Researcher: The target is a phage shock protein A (PspA) family protein from Saliterribacillus persicus: MVQRIRSILKSEQKSNDGSLEKEIKNTVGRLQSEMNAKKAQKERLTRAIFEHKDNIIQYDRYSQKAQEDNDLKLANTHITAKEKAKEDLKKLKHKNVKLAEQLEEMDQTYETLSGRLEDYQIRIKEVDNQKQKLEMDKKLSELEAYEEQLQYEVGEAKALLEITQYSNDFEVEKEVNDMK

The starting nanobody, numbered sequentially along its chain, is: QVQLVESGGGLVQAGGSLRLSCAASGRTDDIYAMGWFRQAQGKEREFVATIIWSSGRTYYTNSVKGRFTISRDDATNTVYLQMNSLKPEDTAIYYCAALDIINGFKVRPRGRYGYWGQGTQVTVSS

A model of the two together, with the target as the first chain:
């Protein structure tokens, strides 16, 4: 991770005019927005999971009653519906697990990057407050090293956003809608 | 209902090893993650390690990385915590916990772990 940070930062020469701070703020905001969207999708999956669990219970009751009434055709219809609901439930649980794993990774990245942004803002203020040339040169060198680390971390967050935003939104909505 | 039963705690010399076990029983189909927390006397309970049941993906608190390993056995619904290079600072009651997929996604440092074991004492002497 640290080695990749250094590589990315060396390949992207950027000015110190505040563009990195703006880029980090934008990425943090995008992470938060995408996390909120993913949480809403997880809530929809959770409701669908509860609905399927309830349906499975009802189909089991209906099949038992049909068997008691010697209506074996109706009993088999409910057994078939029960088995389909169980298959769909497995798919919903799998998608819910995948979404939970993505949210955990995004949450950790968000916390890390938010903390780095706060630290970066403090370091910028320290440079702005120094008037002596020697102290300013020392603080500027430390800031430049920190900026290299941040550019890598932002790049990883952007990659995470592209992966999770593109692949999961369509798959989750399609799976839930196809089951209705 | 999920029931969690820990075992494997005890007294060990610094530098030694212990293996904790936690067997889950009951309605285990919806468990998303299982993990370990610990509470030293006079301190708050803290996250130690967790494993995502379906994928095997693991998470550790920084102070135990490289020393502790969490693993699972699907056949017995059991998770293990292999604790190596133990330090006196590791002395605590270790709790097994399980997180239901429905209750959230966070497994660290604070998740909505809804099921807890009774705890097992680990004491590391100098």
């Amino acid at each position: 991770m640290v080695q990749r940070i250094r590589s990315i930062l060396k390949s992207e020469q950027k000015s110190n005019d505040g563009s990195l701070e703006k880029e980090i703020k934008n990425t943090v905001g995008r992470l938060q927005s995408e996390m909120n969207a993913k949480k809403a999708q997880k809530e929809r999956l959770t409701r669908a999971i509860f609905e399927h669990k309830d349906n499975i219970i009802q189909y089991d009751r209906y099949s038992q009653k049909a068997q008691e009434d010697n209506d074996l055709k109706l009993a088999n219809t409910h057994i078939t519906a029960k088995e389909k609901a169980k298959e769909d439930l497995k798919k919903l649980k799998h998608k819910n697990v995948k979404l939970a794993e993505q949210l955990e990774e995004m949450d950790q990245t968000y916390e890390t990057l938010s903390g780095r942004l706060e630290d970066y803002q403090i370091r910028i203020k320290e440079v702005d407050n120094q008037k002596q040339k020697l102290e300013m040169d020392k603080k500027l060198s430390e800031l430049e090293a920190y900026e290299e680390q941040l550019q890598y971390e932002v790049g990883e967050a952007k990659a995470l956003l592209e992966i999770t935003q593109y692949s999961n939104d369509f798959e989750v909505e399609k799976e839930v809608n196809d089951m209705k | 209902q999920v029931q969690l039963v820990e075992s494997g705690g005890g007294l060990v010399q610094a530098g030694g090893s212990l293996r904790l076990s936690c067997a889950a029983s009951g309605r285990t189909d919806d468990i998303y993650a299982m993990g370990w927390f610990r509470q030293a006397q006079g301190k708050e309970r803290e996250f130690v390690a967790t494993i995502i049941w379906s994928s095997g993906r693991t998470y550790y608190t920084n102070s135990v990385k490289g020393r502790f390993t969490i693993s699972r056995d699907d056949a017995t619904n059991t998770v293990y915590l292999q604790m190596n290079s133990l330090k006196p600072e590791d002395t605590a009651i270790y709790y097994c916990a399980a997180l239901d997929i429905i209750n959230g996604f966070k497994v660290r440092p604070r998740g909505r772990y809804g099921y807890w074991g009774q705890g097992t004492q680990v004491t590391v002497s100098s």

Modeller: All structures and outcomes here are computed predictions, not measurements.

Researcher: What do the binder swaps p.Ile102Thr and p.Arg108Asp do in CDR3?

Modeller: This candidate ranks lower than the start, which remains our reference. Ile102 lay against target Thr46 and Phe50, while Arg108 bonded to target Glu104 and Gln108. No reliable pose emerges, but aspartate near Glu104 could be repelled.

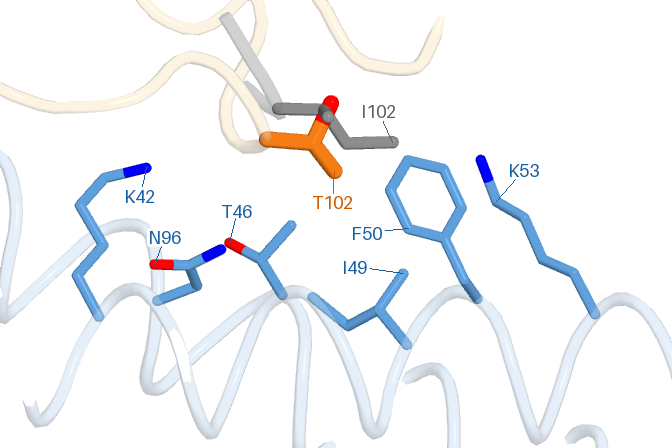
The p.Ile102Thr swap near target Thr46 and Phe50, with the old side chain gray, the new orange and target residues blue. Throughout, dashed lines are the polar contacts of just the one model drawn; the text counts only contacts that most of the models share.

Researcher: And p.Lys106Asn with p.Arg110Pro, in the same loop?

Modeller: The modelled interaction gets stronger, so both carry forward. Position 106 trades a salt bridge with target Asp107 for a backbone hydrogen bond to target Glu104. Position 110 makes no lasting contact either way, and binder Arg108 loses its polar links. The contacts don't explain the gain.

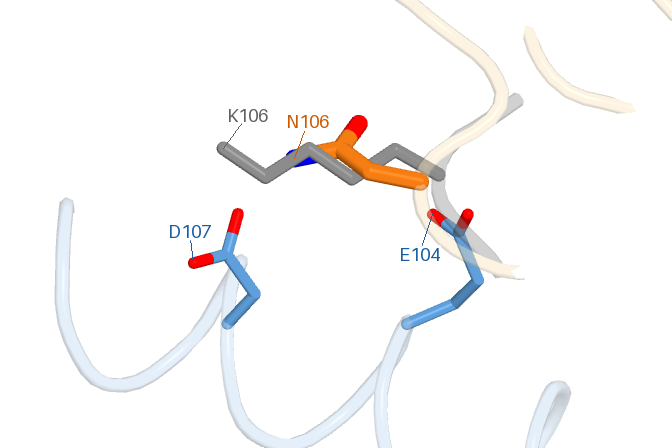
The p.Lys106Asn swap with target Glu104 and Asp107.

Researcher: What about p.Tyr32Leu in CDR1 with p.Gly104Ser in CDR3?

Modeller: They are expected to hurt. Tyr32 covered target Val97 and Ala100, whereas leucine reaches only Val97. Ser104 adds a backbone hydrogen bond to target Lys42, which glycine only grazed, but that may not offset losing the ring.

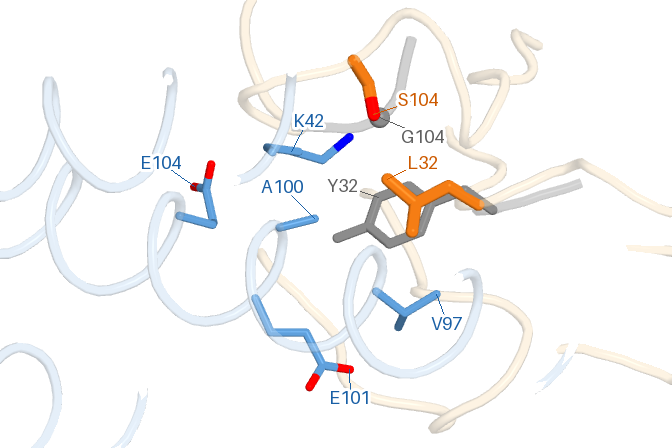
The p.Tyr32Leu and p.Gly104Ser swaps with target Lys42, Val97 and Ala100.

Researcher: Suppose p.Tyr32His comes with p.Ile101Arg in CDR3?

Modeller: That candidate ranks far lower, with no trustworthy pose. Ile101 rested against target Lys93, Asn96 and Val97, its backbone bonded to target Lys42. Arginine may be unwelcome between those lysines, though histidine could also disturb Tyr32's packing site.

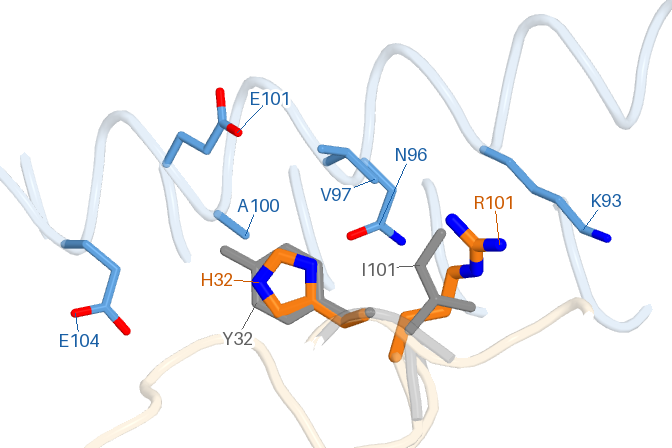
The p.Ile101Arg and p.Tyr32His swaps, overlaid on the earlier pose, with target Lys93, Val97 and Ala100.

Researcher: How does p.Phe105Arg fare alone?

Modeller: It is predicted to impair binding severely. This CDR3 ring nestled among target Lys39, Ala100, Leu103, Glu104 and Asp107, and arginine yields no dependable pose. Despite its charged rim, the site seems to favor a nonpolar ring.

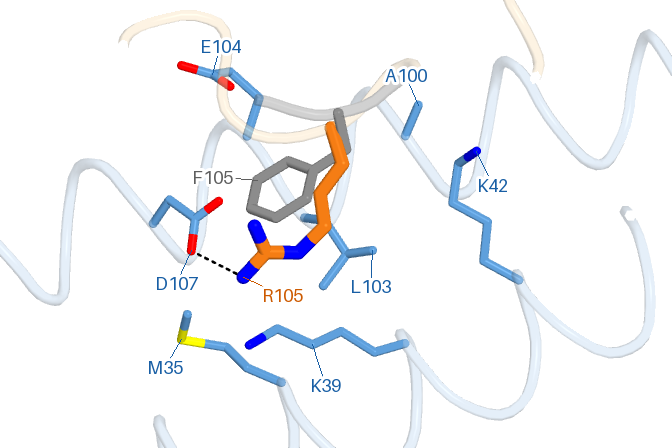
The p.Phe105Arg swap with target Lys39, Ala100, Leu103, Glu104 and Asp107.

Researcher: In CDR2, what comes of p.Ser54Glu and p.Arg57Lys?

Modeller: The pair is predicted to boost binding and joins the reference. Serine only brushed target Val97, while the longer glutamate rests on it and hydrogen-bonds to target His94. Lys57 keeps the salt bridge to target Glu105 and adds packing there. Either could contribute.

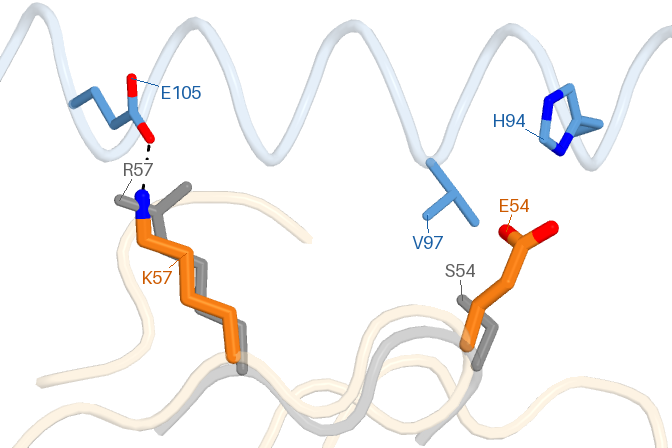
The p.Ser54Glu and p.Arg57Lys swaps with target His94, Val97 and Glu105.

Researcher: And p.Ile52Leu, also in CDR2?

Modeller: It ranks higher and is kept. Both isomers lie against target Glu101, but binder Tyr32 now hydrogen-bonds to target Glu104 and the backbone of target Ala100. Leucine's different branching may let the loops settle better, even though binder Glu54 comes near Glu101's like charge.

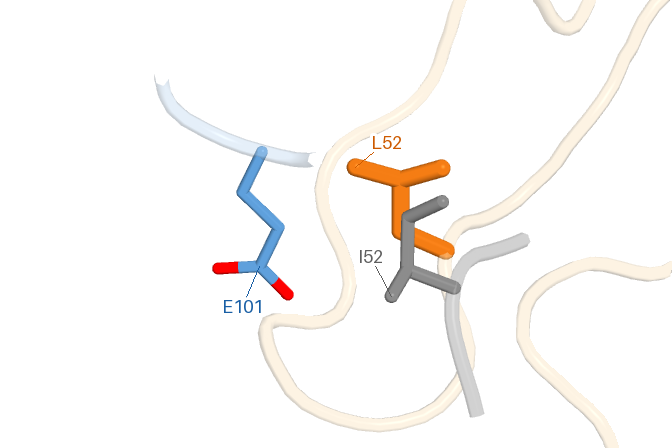
The p.Ile52Leu swap with target Glu101.

Researcher: What happens with p.Phe105Asn and p.Val107Asn in CDR3?

Modeller: The modelled interaction gets much weaker. Asn105 merely skims target Lys39 and Lys42, and Asn107 loses valine's packing and backbone bond with target Glu104. Small polar side chains probably cannot replace that nonpolar surface.

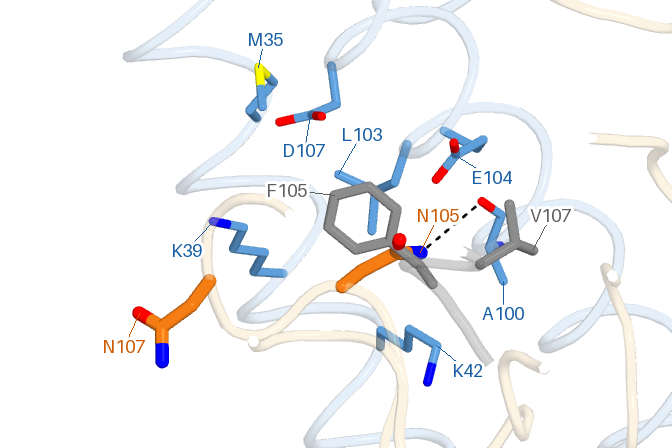
The p.Phe105Asn and p.Val107Asn swaps with target Lys39, Lys42 and Glu104.

Researcher: How about p.Asp30Ala in CDR1 with p.Val107Leu?

Modeller: Expect them to hurt considerably. Alanine gives up the salt bridge to target Lys93. Leu107 still touches target Glu104, but without valine's backbone bond, and binder Tyr32 loses its bond there too. Either swap might be responsible.

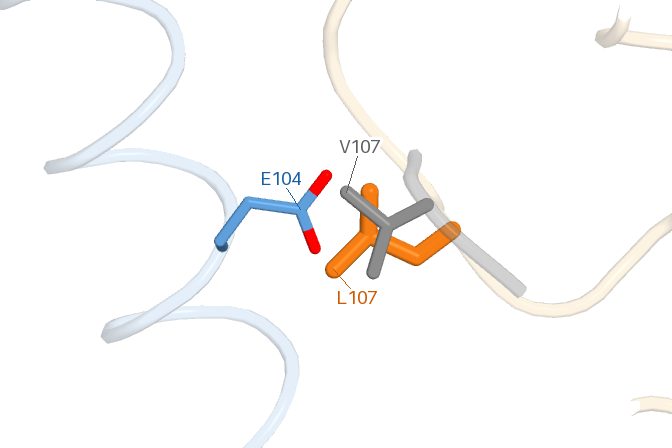
The p.Val107Leu swap with target Glu104.

Researcher: Does pairing p.Leu52Val with p.Ser55Gly change CDR2's contacts?

Modeller: Binding is predicted to diminish sharply. The shorter valine hardly reaches target Glu101, and glycine loses serine's side-chain and backbone hydrogen bonds to it. Binder Tyr32's bonds also go, suggesting that the grip on Glu101 supports neighboring contacts.

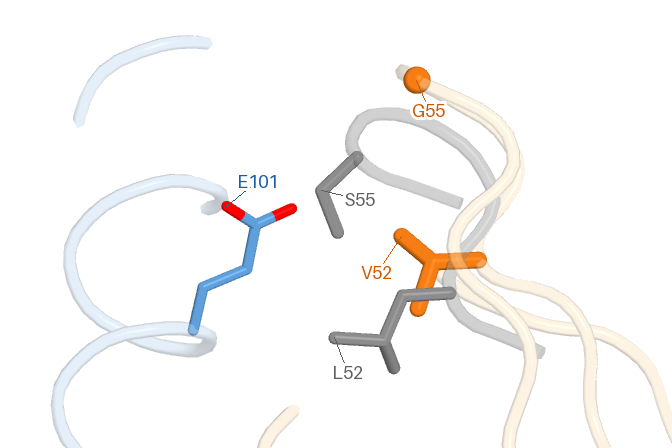
The p.Leu52Val and p.Ser55Gly swaps with target Glu101.

Researcher: What of p.Glu54Ala with p.Arg112Tyr in CDR3?

Modeller: The candidate falls below the reference. Alanine removes the like charge near target Glu101, but loses the bond to target His94 and most contact with target Val97. Position 112 has no stable contact either way, so glutamate's reach is the likelier loss.

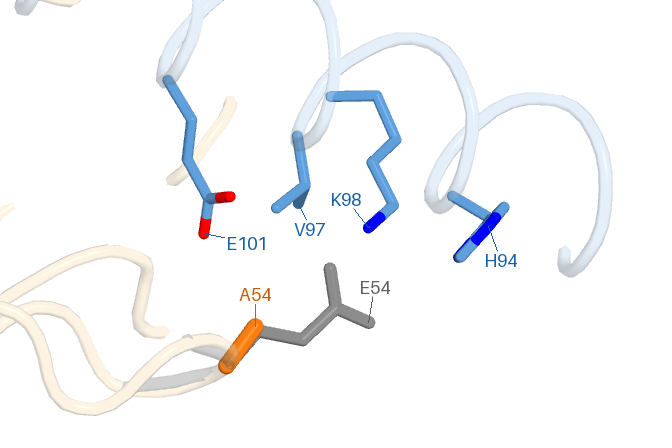
The p.Glu54Ala swap with target His94, Val97 and Glu101.

Researcher: And p.Phe105Arg combined with p.Val107Phe?

Modeller: A large drop in binding is predicted. Arg105 retains only target Lys39 and Leu103 as packing partners, and sits near that lysine's positive charge. Phe107 leans on target Glu104 without valine's backbone bond, so a ring here does not appear to compensate.

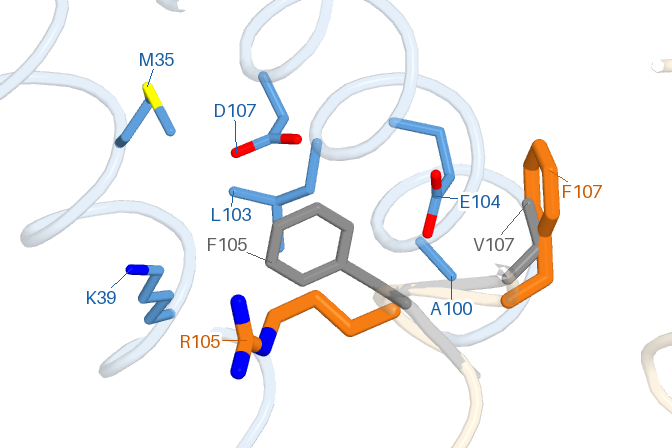
The p.Phe105Arg and p.Val107Phe swaps with target Lys39, Leu103 and Glu104.

Researcher: Within CDR1, how do p.Asp30Arg and p.Tyr32Gln do?

Modeller: They rank far lower, and the pose is too uncertain to read. Arginine would put a positive charge where aspartate paired with target Lys93. Glutamine can hydrogen-bond, but lacks the ring that covered target Val97 and Ala100.

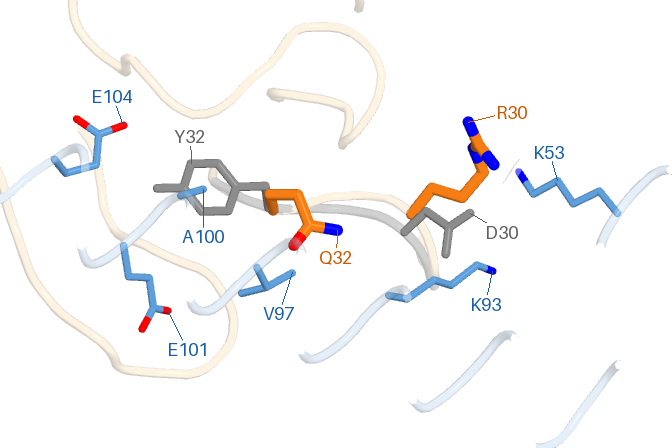
The p.Tyr32Gln and p.Asp30Arg swaps, overlaid on the earlier pose, with target Lys93, Val97 and Ala100.

Researcher: What if p.Tyr32Phe accompanies p.Ile102Thr?

Modeller: The modelled interaction gets weaker. Phe32 lies on target Ala100 and Glu101 but, having no hydroxyl, loses both hydrogen bonds. Thr102 keeps target Thr46 and Phe50, while losing target Ile49 and the backbone bond to target Lys42. Threonine may be too small and polar for that patch.

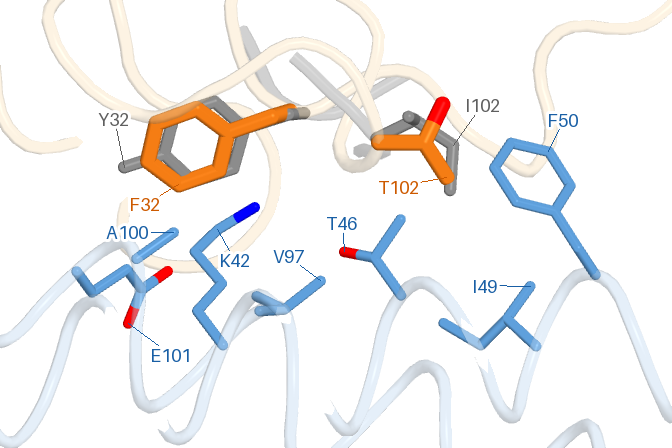
The p.Tyr32Phe and p.Ile102Thr swaps with target Lys42, Ile49, Phe50 and Ala100.

Researcher: And p.Tyr32Phe with p.Leu52Thr?

Modeller: These are expected to hurt badly. Phe32 covers target Val97, Ala100 and Glu101, again without hydrogen bonds. Thr52, like valine earlier, scarcely reaches Glu101, which suggests that length matters here.

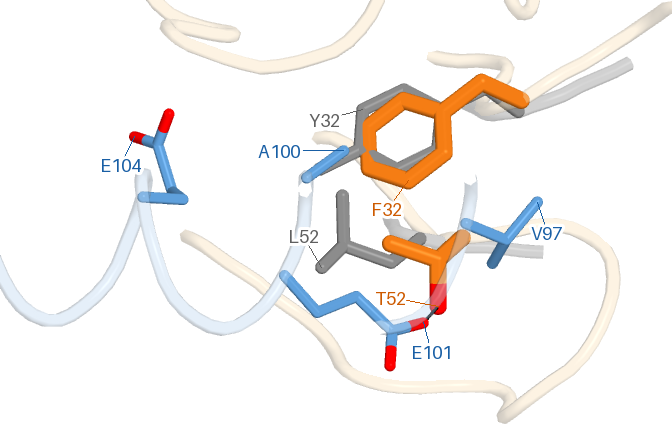
The p.Tyr32Phe and p.Leu52Thr swaps with target Val97, Ala100 and Glu101.

Researcher: Where do p.Leu52Glu and p.Phe105Tyr leave us?

Modeller: Far lower in the ranking. Glu52 replaces packing on target Glu101 with a like charge, and binder Ser55 loses its side-chain bond there. Tyr105 hydrogen-bonds to target Lys39 and keeps the ring's contacts except target Asp107. Repulsion is a plausible cause, though tyrosine's share is unknown.

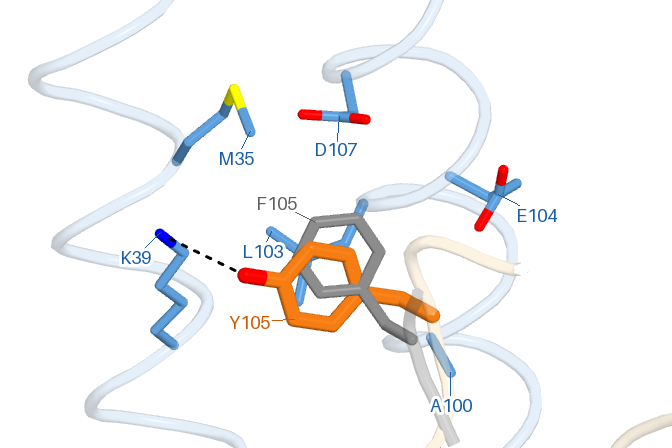
The p.Phe105Tyr swap with target Lys39, Leu103 and Asp107.

Researcher: What about p.Ser55Ala and p.Tyr59Lys in CDR2?

Modeller: Together they are predicted to impair binding greatly. Alanine loses serine's bonds to target Glu101. Lys59 gains a salt bridge to target Glu104, but drops tyrosine's packing on target Gln108 and hydrogen bond to target Glu105. The new charge pair apparently cannot make up for those losses.

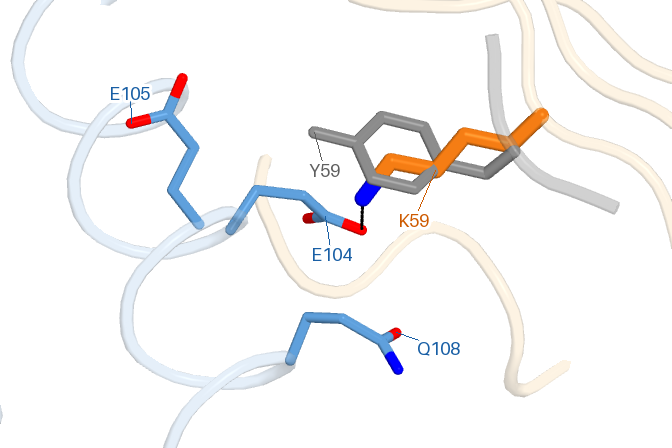
The p.Tyr59Lys swap with target Glu104, Glu105 and Gln108.

Researcher: Which design comes out best overall?

Modeller: The one carrying p.Ile52Leu, p.Ser54Glu, p.Arg57Lys, p.Lys106Asn and p.Arg110Pro. It ranks far higher than the start, with moderate confidence in its predicted interface.

Its sequence is: QVQLVESGGGLVQAGGSLRLSCAASGRTDDIYAMGWFRQAQGKEREFVATILWESGKTYYTNSVKGRFTISRDDATNTVYLQMNSLKPEDTAIYYCAALDIINGFNVRPPGRYGYWGQGTQVTVSS

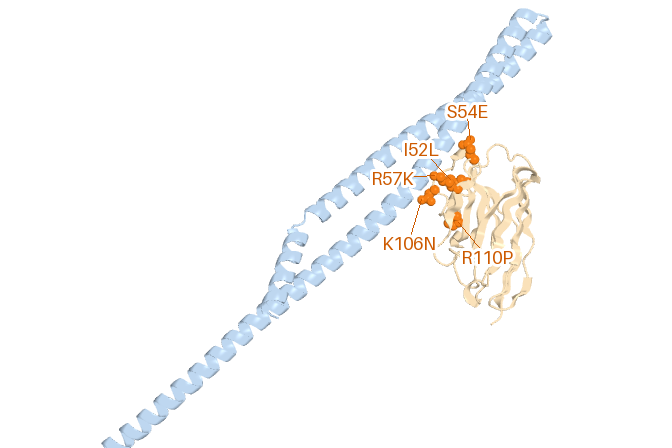
The final complex, with the target pale blue, the binder pale orange and side chains that differ from the start as orange spheres.

Researcher: So what does this target want from a binder?

Modeller: The predictions favor nonpolar packing on its helices, edged with hydrogen bonds. In the binder's CDR3, that means a phenylalanine at 105 against target Ala100 and Leu103, isoleucine at 101 on target Val97, isoleucine at 102 on target Ile49 and Phe50, and a compact valine at 107 on target Glu104. In CDR1, they favor tyrosine at 32, offering both ring and hydroxyl, and aspartate at 30 facing target Lys93.

In CDR2, leucine at 52 and serine at 55 hold target Glu101, glutamate at 54 reaches target His94, and lysine at 57 and tyrosine at 59 engage target Glu105.

The predictions disfavor arginine near the target's lysines, acid or short side chains at binder position 52, and trading rings for small or charged residues. The evidence is most direct for Leu52 over isoleucine and Phe105 over arginine, since the other preferences rest on paired swaps.